# Mutating a nanobody against YajC

Lysine and arginine carry a positive charge at the end of a long hydrocarbon chain, so a binder can meet them with an acid at the tip or a nonpolar surface along the side. The chosen site on the preprotein translocase subunit YajC, from Bacillota, mixed such residues with hydrophobic side chains and exposed strand backbone. The problem was to match all of these with the loops of a 125-residue nanobody.

Target sequence: MQWGPLILLFVLMYFMMIRPQQQQQKKRQEMLNSLKVGDEIVTIGGLHGVIQAVDETNNTIRVKVASNVELTFNRSAVGTVRREK

Starting nanobody: QVQLVESGGGLVQAGGSLRLSCAASGRTDSIGIMGWFRQAPGKEREFVAAIEWDDGYTYYADSVKGRFTISRDNAKNTVYLQMNSLKPEDTAVYYCAASDYIPVYGPQEEFFDYWGQGTQVTVSS

Predicted starting complex, target first:
Amino acid sequence: MQWGPLILLFVLMYFMMIRPQQQQQKKRQEMLNSLKVGDEIVTIGGLHGVIQAVDETNNTIRVKVASNVELTFNRSAVGTVRREK
Amino acid sequence: QVQLVESGGGLVQAGGSLRLSCAASGRTDSIGIMGWFRQAPGKEREFVAAIEWDDGYTYYADSVKGRFTISRDNAKNTVYLQMNSLKPEDTAVYYCAASDYIPVYGPQEEFFDYWGQGTQVTVSS
Repeated sequence: MQWGPLILLFVLMYFMMIRPQQQQQKKRQEMLNSLKVGDEIVTIGGLHGVIQAVDETNNTIRVKVASNVELTFNRSAVGTVRREK
Repeated sequence: QVQLVESGGGLVQAGGSLRLSCAASGRTDSIGIMGWFRQAPGKEREFVAAIEWDDGYTYYADSVKGRFTISRDNAKNTVYLQMNSLKPEDTAVYYCAASDYIPVYGPQEEFFDYWGQGTQVTVSS
């Protein structure tokens, strides 16, 4: 019946180890979820383009990479983003 | 283009502190992120810290967490790196870097387009 020390250990573990990792994942998800038409992106593979559409059902984006050329990428394929301002 | 000028480097004893500054000039309205890299003699350049310009979100290398603090002054287009509890292994040339793009999966050297000239930090034992 020594539950006090175990509870303290879990609380300390949460604040020291788990919460910082969850916050980083949340930031990443928020960036990807905020992608919108007009944002300039570079894919993880280095392809530059501008978002033309976002497909929430399939979790993809349509990206214009050249005149009259659009490619579909997974949302997670975005490596860097420059917001339209 | 953006020009970056570092200042504040020098010689300090182990356990001491230094504050680096990096002032940006030119087309600074497009900057998305600024940060610091360092290169020790005979080693590859490594990430130290970065700060997103608009929202102030910070990134730190594991080797400097808890000792270094990055901050920004948007009015002066300047970022600061407060280096505390310095160790001899922190000895390196520190480079300021910037990009118009914000990385989704964390800062990496290839994502930065603008670089300063570097400032030497030497930590004596």

Residues are numbered sequentially along each chain, not by an antibody scheme. All structures and outcomes here were computed rather than measured, and real binding may differ.

In the starting model, the binder's CDR2 loop faced a target helix at K27, while CDR3 lay along the target strand from G79 to R82. Each candidate was made from, and compared with, the best design so far, called the template.

## Candidate 1: V104L

The CDR3 mutation V104L was predicted to be deleterious. Valine had nestled against target L32, V78 and G79, with a backbone hydrogen bond to G79. The leucine variant could not be placed reliably on the target. Its longer side chain may have crowded the spot where the two backbones met.

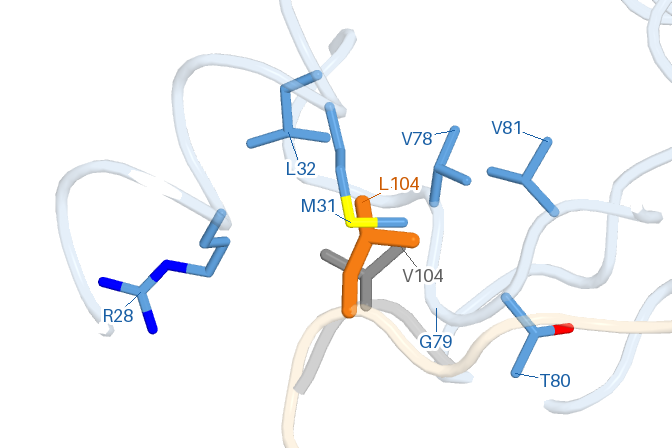
V104L near target L32, V78 and G79, with the old side chain gray, the new one orange and target residues blue. Only one of the repeated predictions is pictured each time, with dashes for its possible hydrogen bonds; the text goes by what most predictions agree on, which may be fewer bonds.

## Candidate 2: D55S and Y101D

Predicted affinity fell sharply with D55S in CDR2 and Y101D in CDR3. Binder D55 had formed a salt bridge with target K27. Y101 had hydrogen-bonded to target E40 and covered E40, I41, V42, T80, V81 and R82. No dependable complex emerged. Losing the bridge, losing the ring or bringing an acid near E40 could each have contributed.

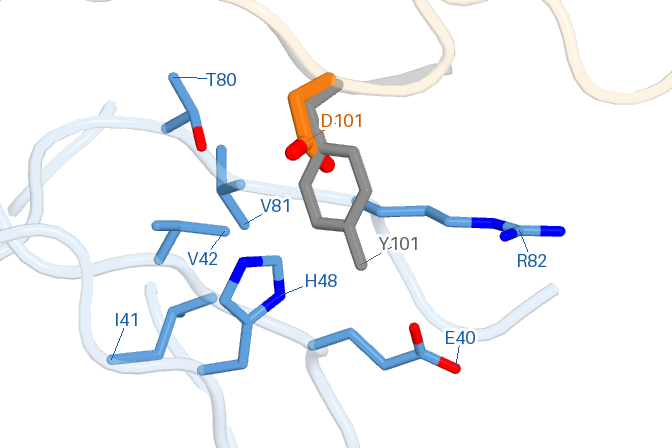
Y101D laid onto the template's pose, near target E40, V42 and R82.

## Candidate 3: Y101W and V104L

Combining Y101W with V104L made predicted binding much weaker and left the binding mode uncertain. Both mutations enlarged side chains that had rested on the target's strands. Because V104L alone had cost less, tryptophan probably added to the penalty, perhaps by fitting the tyrosine's site poorly.

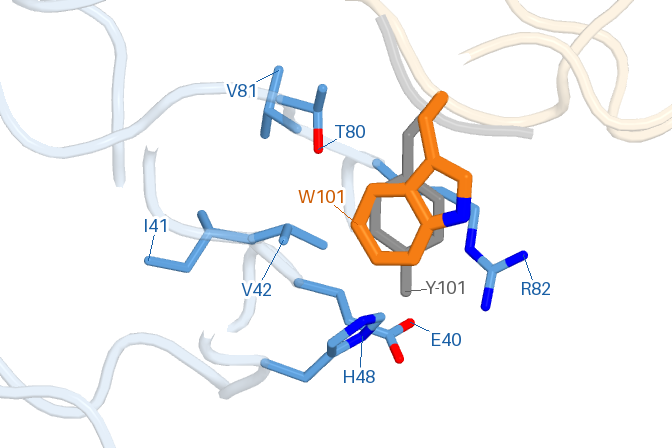
Y101W beside target E40, V42 and R82.

## Candidate 4: Y57R

Y57R, in CDR2, was predicted to bind far worse. The tyrosine had lain against target K27, whereas the arginine variant had no well-defined position. Replacing an aromatic ring with a positive charge beside a lysine plausibly traded packing for repulsion.

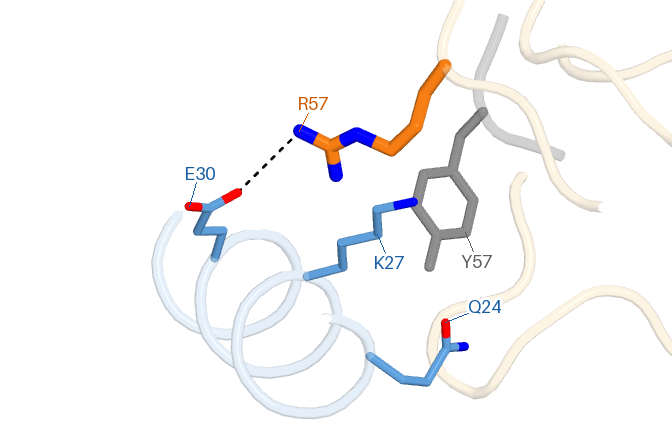
Y57R with target Q24, K27 and E30.

## Candidate 5: D55F

By the score, D55F was greatly inferior. Phenylalanine could not reproduce the aspartate's salt bridge to target K27, and no convincing docking was found. This single mutation suggested that the binder's acid at position 55 mattered in its own right.

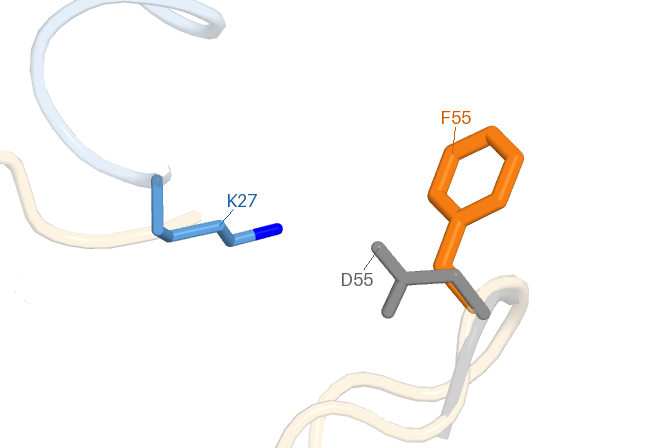
D55F superimposed on the template's pose beside target K27.

## Candidate 6: Y101N and I102V

The CDR3 pair Y101N and I102V was predicted to be strongly deleterious. Besides the broad contact made by Y101, the template had used I102 to touch target M31 and form a backbone hydrogen bond with V81. Both replacements offered less nonpolar surface, which may explain why the complex became uncertain, but their effects could not be separated.

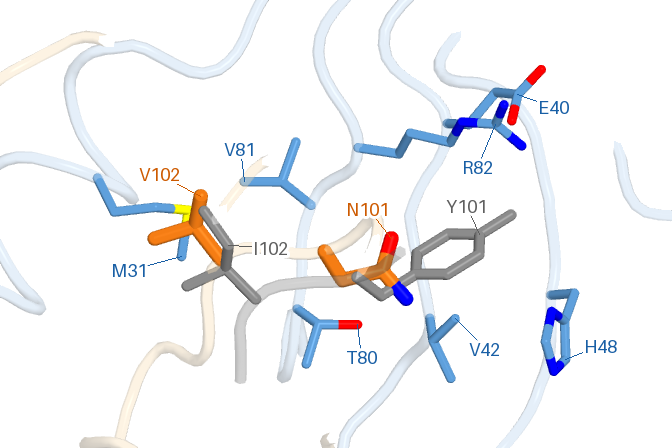
Y101N and I102V near target M31, E40, V42 and V81.

## Candidate 7: Y105N

With Y105N in CDR3, predicted affinity decreased greatly. Tyrosine had leaned on target R28 and I44 and hydrogen-bonded to the backbone of S76. The variant's placement was unreliable. Asparagine can also form hydrogen bonds, but it probably lacked the reach and flat surface needed here.

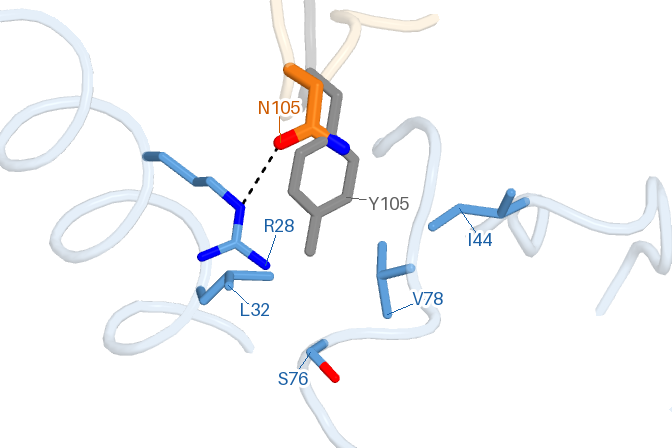
Y105N among target R28, I44 and S76.

## Candidate 8: D54Y

D54Y, in CDR2, was predicted to bind worse. Neither the aspartate nor the tyrosine made a persistent contact with the target, so the contacts did not explain the result.

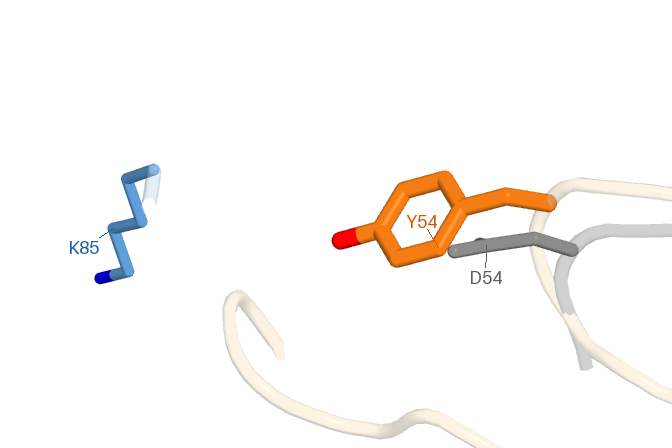
D54Y shown with target K85.

## Candidate 9: P103Y

Predicted binding was much weaker with P103Y, in CDR3. Proline had only grazed target M31, G79 and T80, and the tyrosine variant gave no trustworthy complex. Proline restricts backbone rotation, so it may have positioned its neighbours, binder I102 and V104, for their backbone hydrogen bonds. Tyrosine may also have been too large.

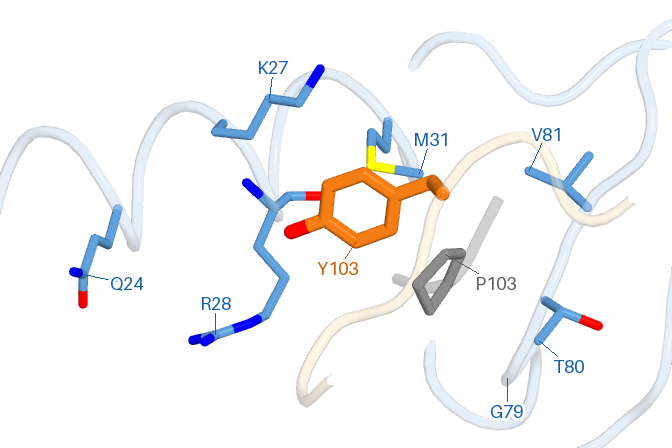
P103Y laid onto the template's pose, near target M31, G79 and T80.

## Candidate 10: E52W

The CDR2 mutation E52W was predicted to be beneficial. Glutamate had formed a salt bridge with target K27; tryptophan instead rested against that lysine, and binder Y59 gained a contact with target Q24. An indole ring suits lysine's hydrocarbon chain, and with binder D55 still supplying an acid, packing may have been worth more than a second bridge. This candidate became the template.

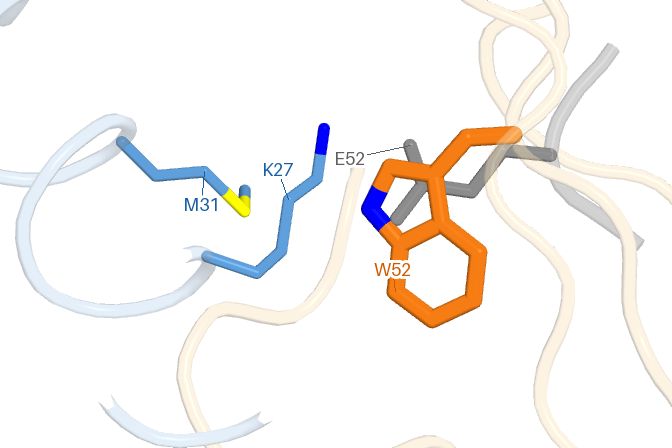
E52W beside target K27 and M31.

## Candidate 11: W52L and D55V

Introducing W52L and D55V together lowered predicted affinity greatly. They removed the ring that had lain against target K27 and the acid that had paired with it, and the binding mode was no longer clear. Aliphatic groups apparently could not stand in for that combination, though the share of each was unknown.

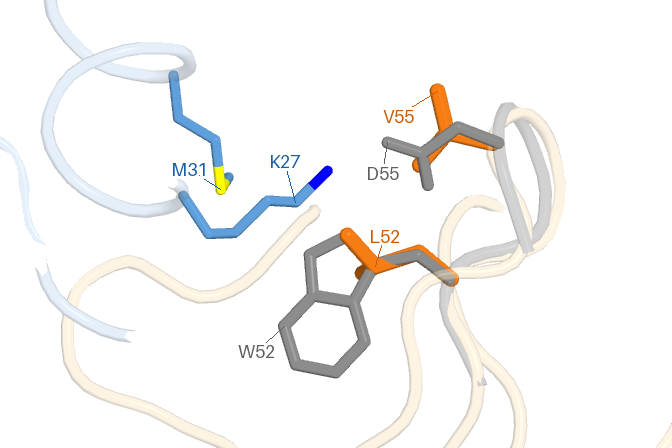
W52L and D55V superimposed on the template's pose, near target K27 and M31.

## Candidate 12: D55T and Y59R

The CDR2 pair D55T and Y59R was far inferior by the score. Threonine lacked the charge for the bridge to target K27, while arginine replaced the ring that had touched target Q24. The variant could not be docked reliably. Both mutations made the loop more positive, which might be unfavourable opposite a basic helix.

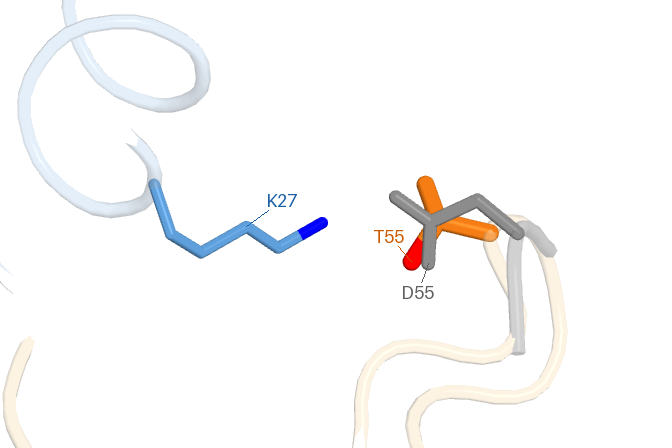
D55T laid onto the template's pose beside target K27.

## Candidate 13: Y105W and F111E

Y105W with F111E, both in CDR3, was predicted to bind much worse, and its position on the target was unresolved. Tryptophan lacked the hydroxyl of Y105, which had sat by target R28, I44 and S76. Glutamate put a charge where F111 had covered target T80. Either could have been responsible.

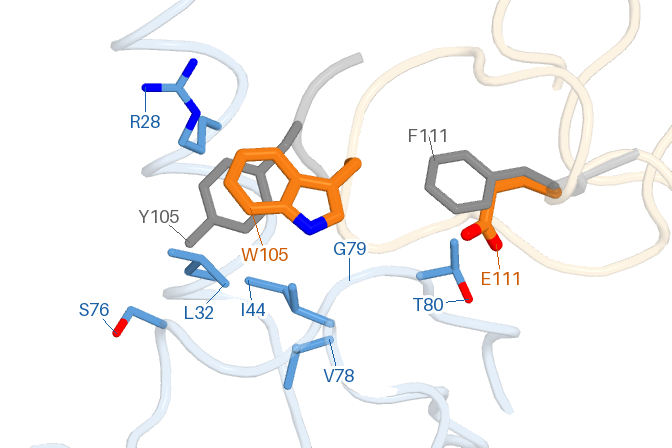
Y105W and F111E on the template's pose, near target R28, I44, S76 and T80.

## Candidate 14: Y105N

On the template carrying W52, Y105N was again predicted to be highly deleterious. The tyrosine's contacts with target R28, I44 and S76 gave way to an ill-defined complex. The added packing in CDR2 apparently could not compensate for losing this CDR3 ring.

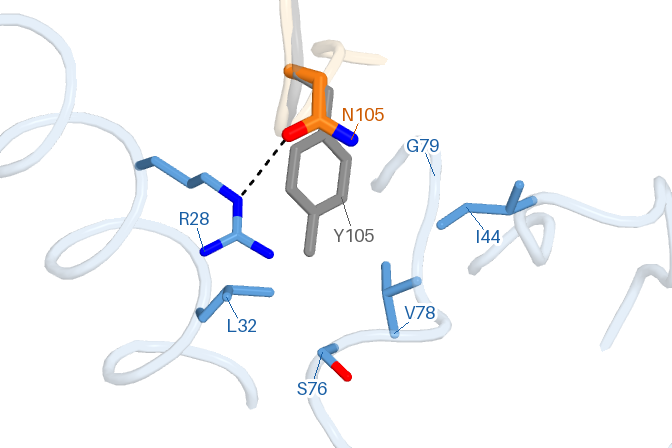
Y105N with target R28, I44, S76 and G79.

## Candidate 15: Y57I

Y57I caused a large decrease in predicted affinity. The tyrosine had bordered target K27, and the isoleucine variant had no dependable placement. Since isoleucine is uncharged, repulsion could not account for both this result and Y57R. The shared loss of the flat ring was a simpler explanation.

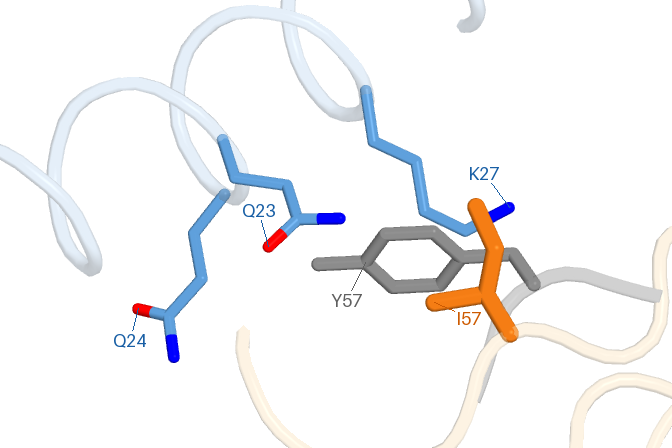
Y57I near target Q23, Q24 and K27.

## Candidate 16: P103N and F111N

Predicted binding became far weaker with P103N and F111N, and no clear complex was obtained. Proline had made only glancing contacts with target M31, G79 and T80, while phenylalanine had rested on T80. A looser loop, the loss of a ring, or both might have been the cause.

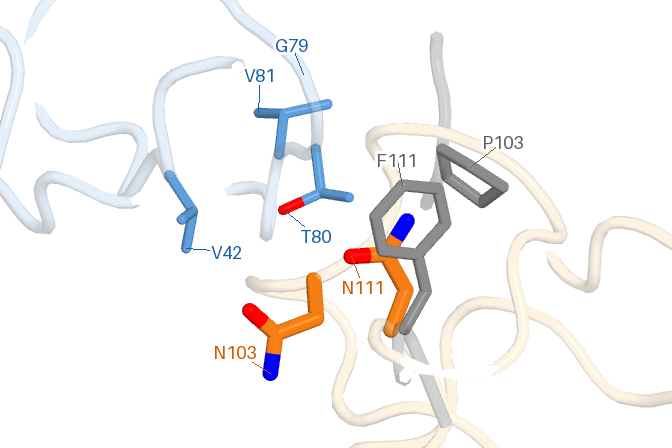
P103N and F111N laid onto the template's pose, near target G79, T80 and V81.

## Candidate 17: Y101F

Y101F was superior by the score. Removing the hydroxyl gave up the hydrogen bond to target E40 and the contact with I41, but the ring still covered E40, V42, T80, V81 and R82. Binder W52 also gained a contact with target M31. The ring therefore seemed to be the useful part of tyrosine, whose hydrogen bond may not have repaid the cost of shedding water. F101 joined W52 in the template.

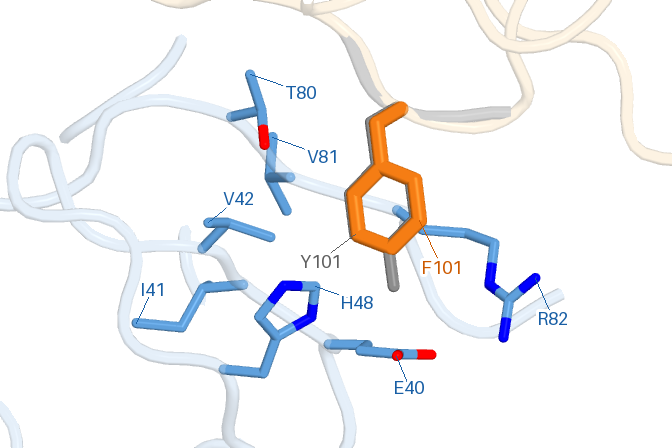
Y101F against target E40, V42, T80 and R82.

## Candidate 18: F101W and I102V

F101W together with I102V was predicted to bind far worse. Tryptophan kept the phenylalanine's contacts and added target I41. Valine, like isoleucine, touched target M31 and maintained the backbone hydrogen bond to V81. The contacts thus did not explain the decrease, and neither mutation had been tested alone.

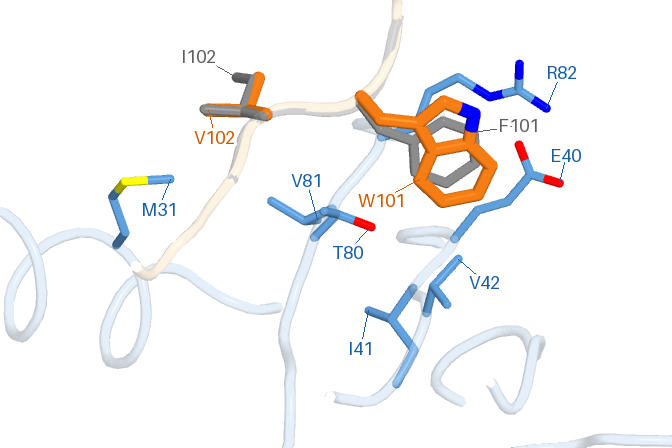
F101W and I102V with target M31, I41, V42 and V81.

## Candidate 19: I102M and F111H

Predicted affinity increased with I102M and F111H. Methionine preserved the contact with target M31 and the backbone hydrogen bond to V81, and also reached R83, presumably through its longer, flexible chain. Histidine lay on target T80, as phenylalanine had. Elsewhere, binder D54 gained a salt bridge with target K27, and F101 regained target I41. Neither mutation could be credited alone, and both were carried forward.

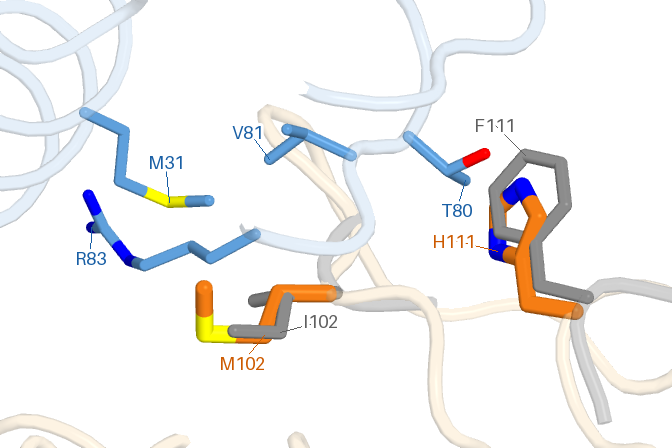
I102M and F111H near target M31, T80, V81 and R83.

## The resulting design

The best design carried E52W, Y101F, I102M and F111H. Its predicted binding was much stronger than that of the starting nanobody, and its interface was modelled with confidence.

Final nanobody: QVQLVESGGGLVQAGGSLRLSCAASGRTDSIGIMGWFRQAPGKEREFVAAIWWDDGYTYYADSVKGRFTISRDNAKNTVYLQMNSLKPEDTAVYYCAASDFMPVYGPQEEHFDYWGQGTQVTVSS

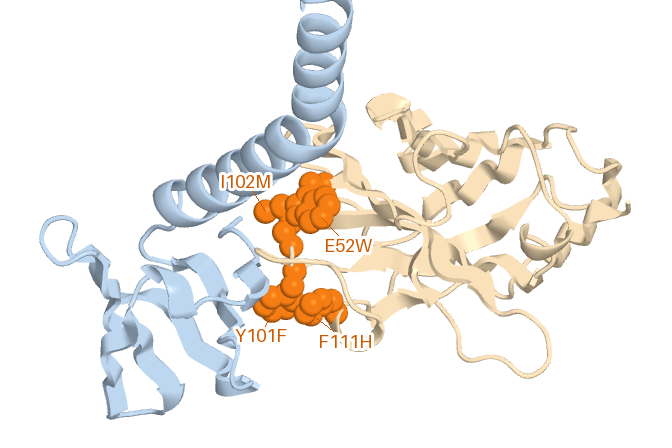
The final complex, with the target pale blue, the binder pale orange and side chains that differ from the start as orange spheres.

## What the predictions favoured at this site

Around target K27, the predictions favoured aromatic rings and acids together. Binder W52 and Y57 supplied the packing, D54 and D55 supplied salt bridges, and Y59 touched nearby Q24. D55 was retained despite lying near the like charge of target E30. Further salt bridges joined binder D100 to target R82 and binder D29, in CDR1, to target K85, although neither was tested by mutation.

Along the target's strands, the preferred CDR3 had phenylalanine at 101, proline at 103, the compact valine at 104 and tyrosine at 105, with backbone hydrogen bonds from 102 and 104 to target V81 and G79. Methionine at 102 and the histidine ring at 111 were supported only as a pair.

The predictions argued against giving up the acids at binder positions 54 and 55, replacing the ring at 57, shortening 105 to asparagine, or putting leucine at 104 or tyrosine at 103. Small polar residues or tryptophan at 101, and glutamate or asparagine at 111, were also disfavoured, though only in double mutants. Polar contacts were not all worth keeping: predicted binding improved when a salt bridge at 52 and a hydrogen bond at 101 each gave way to aromatic packing alone.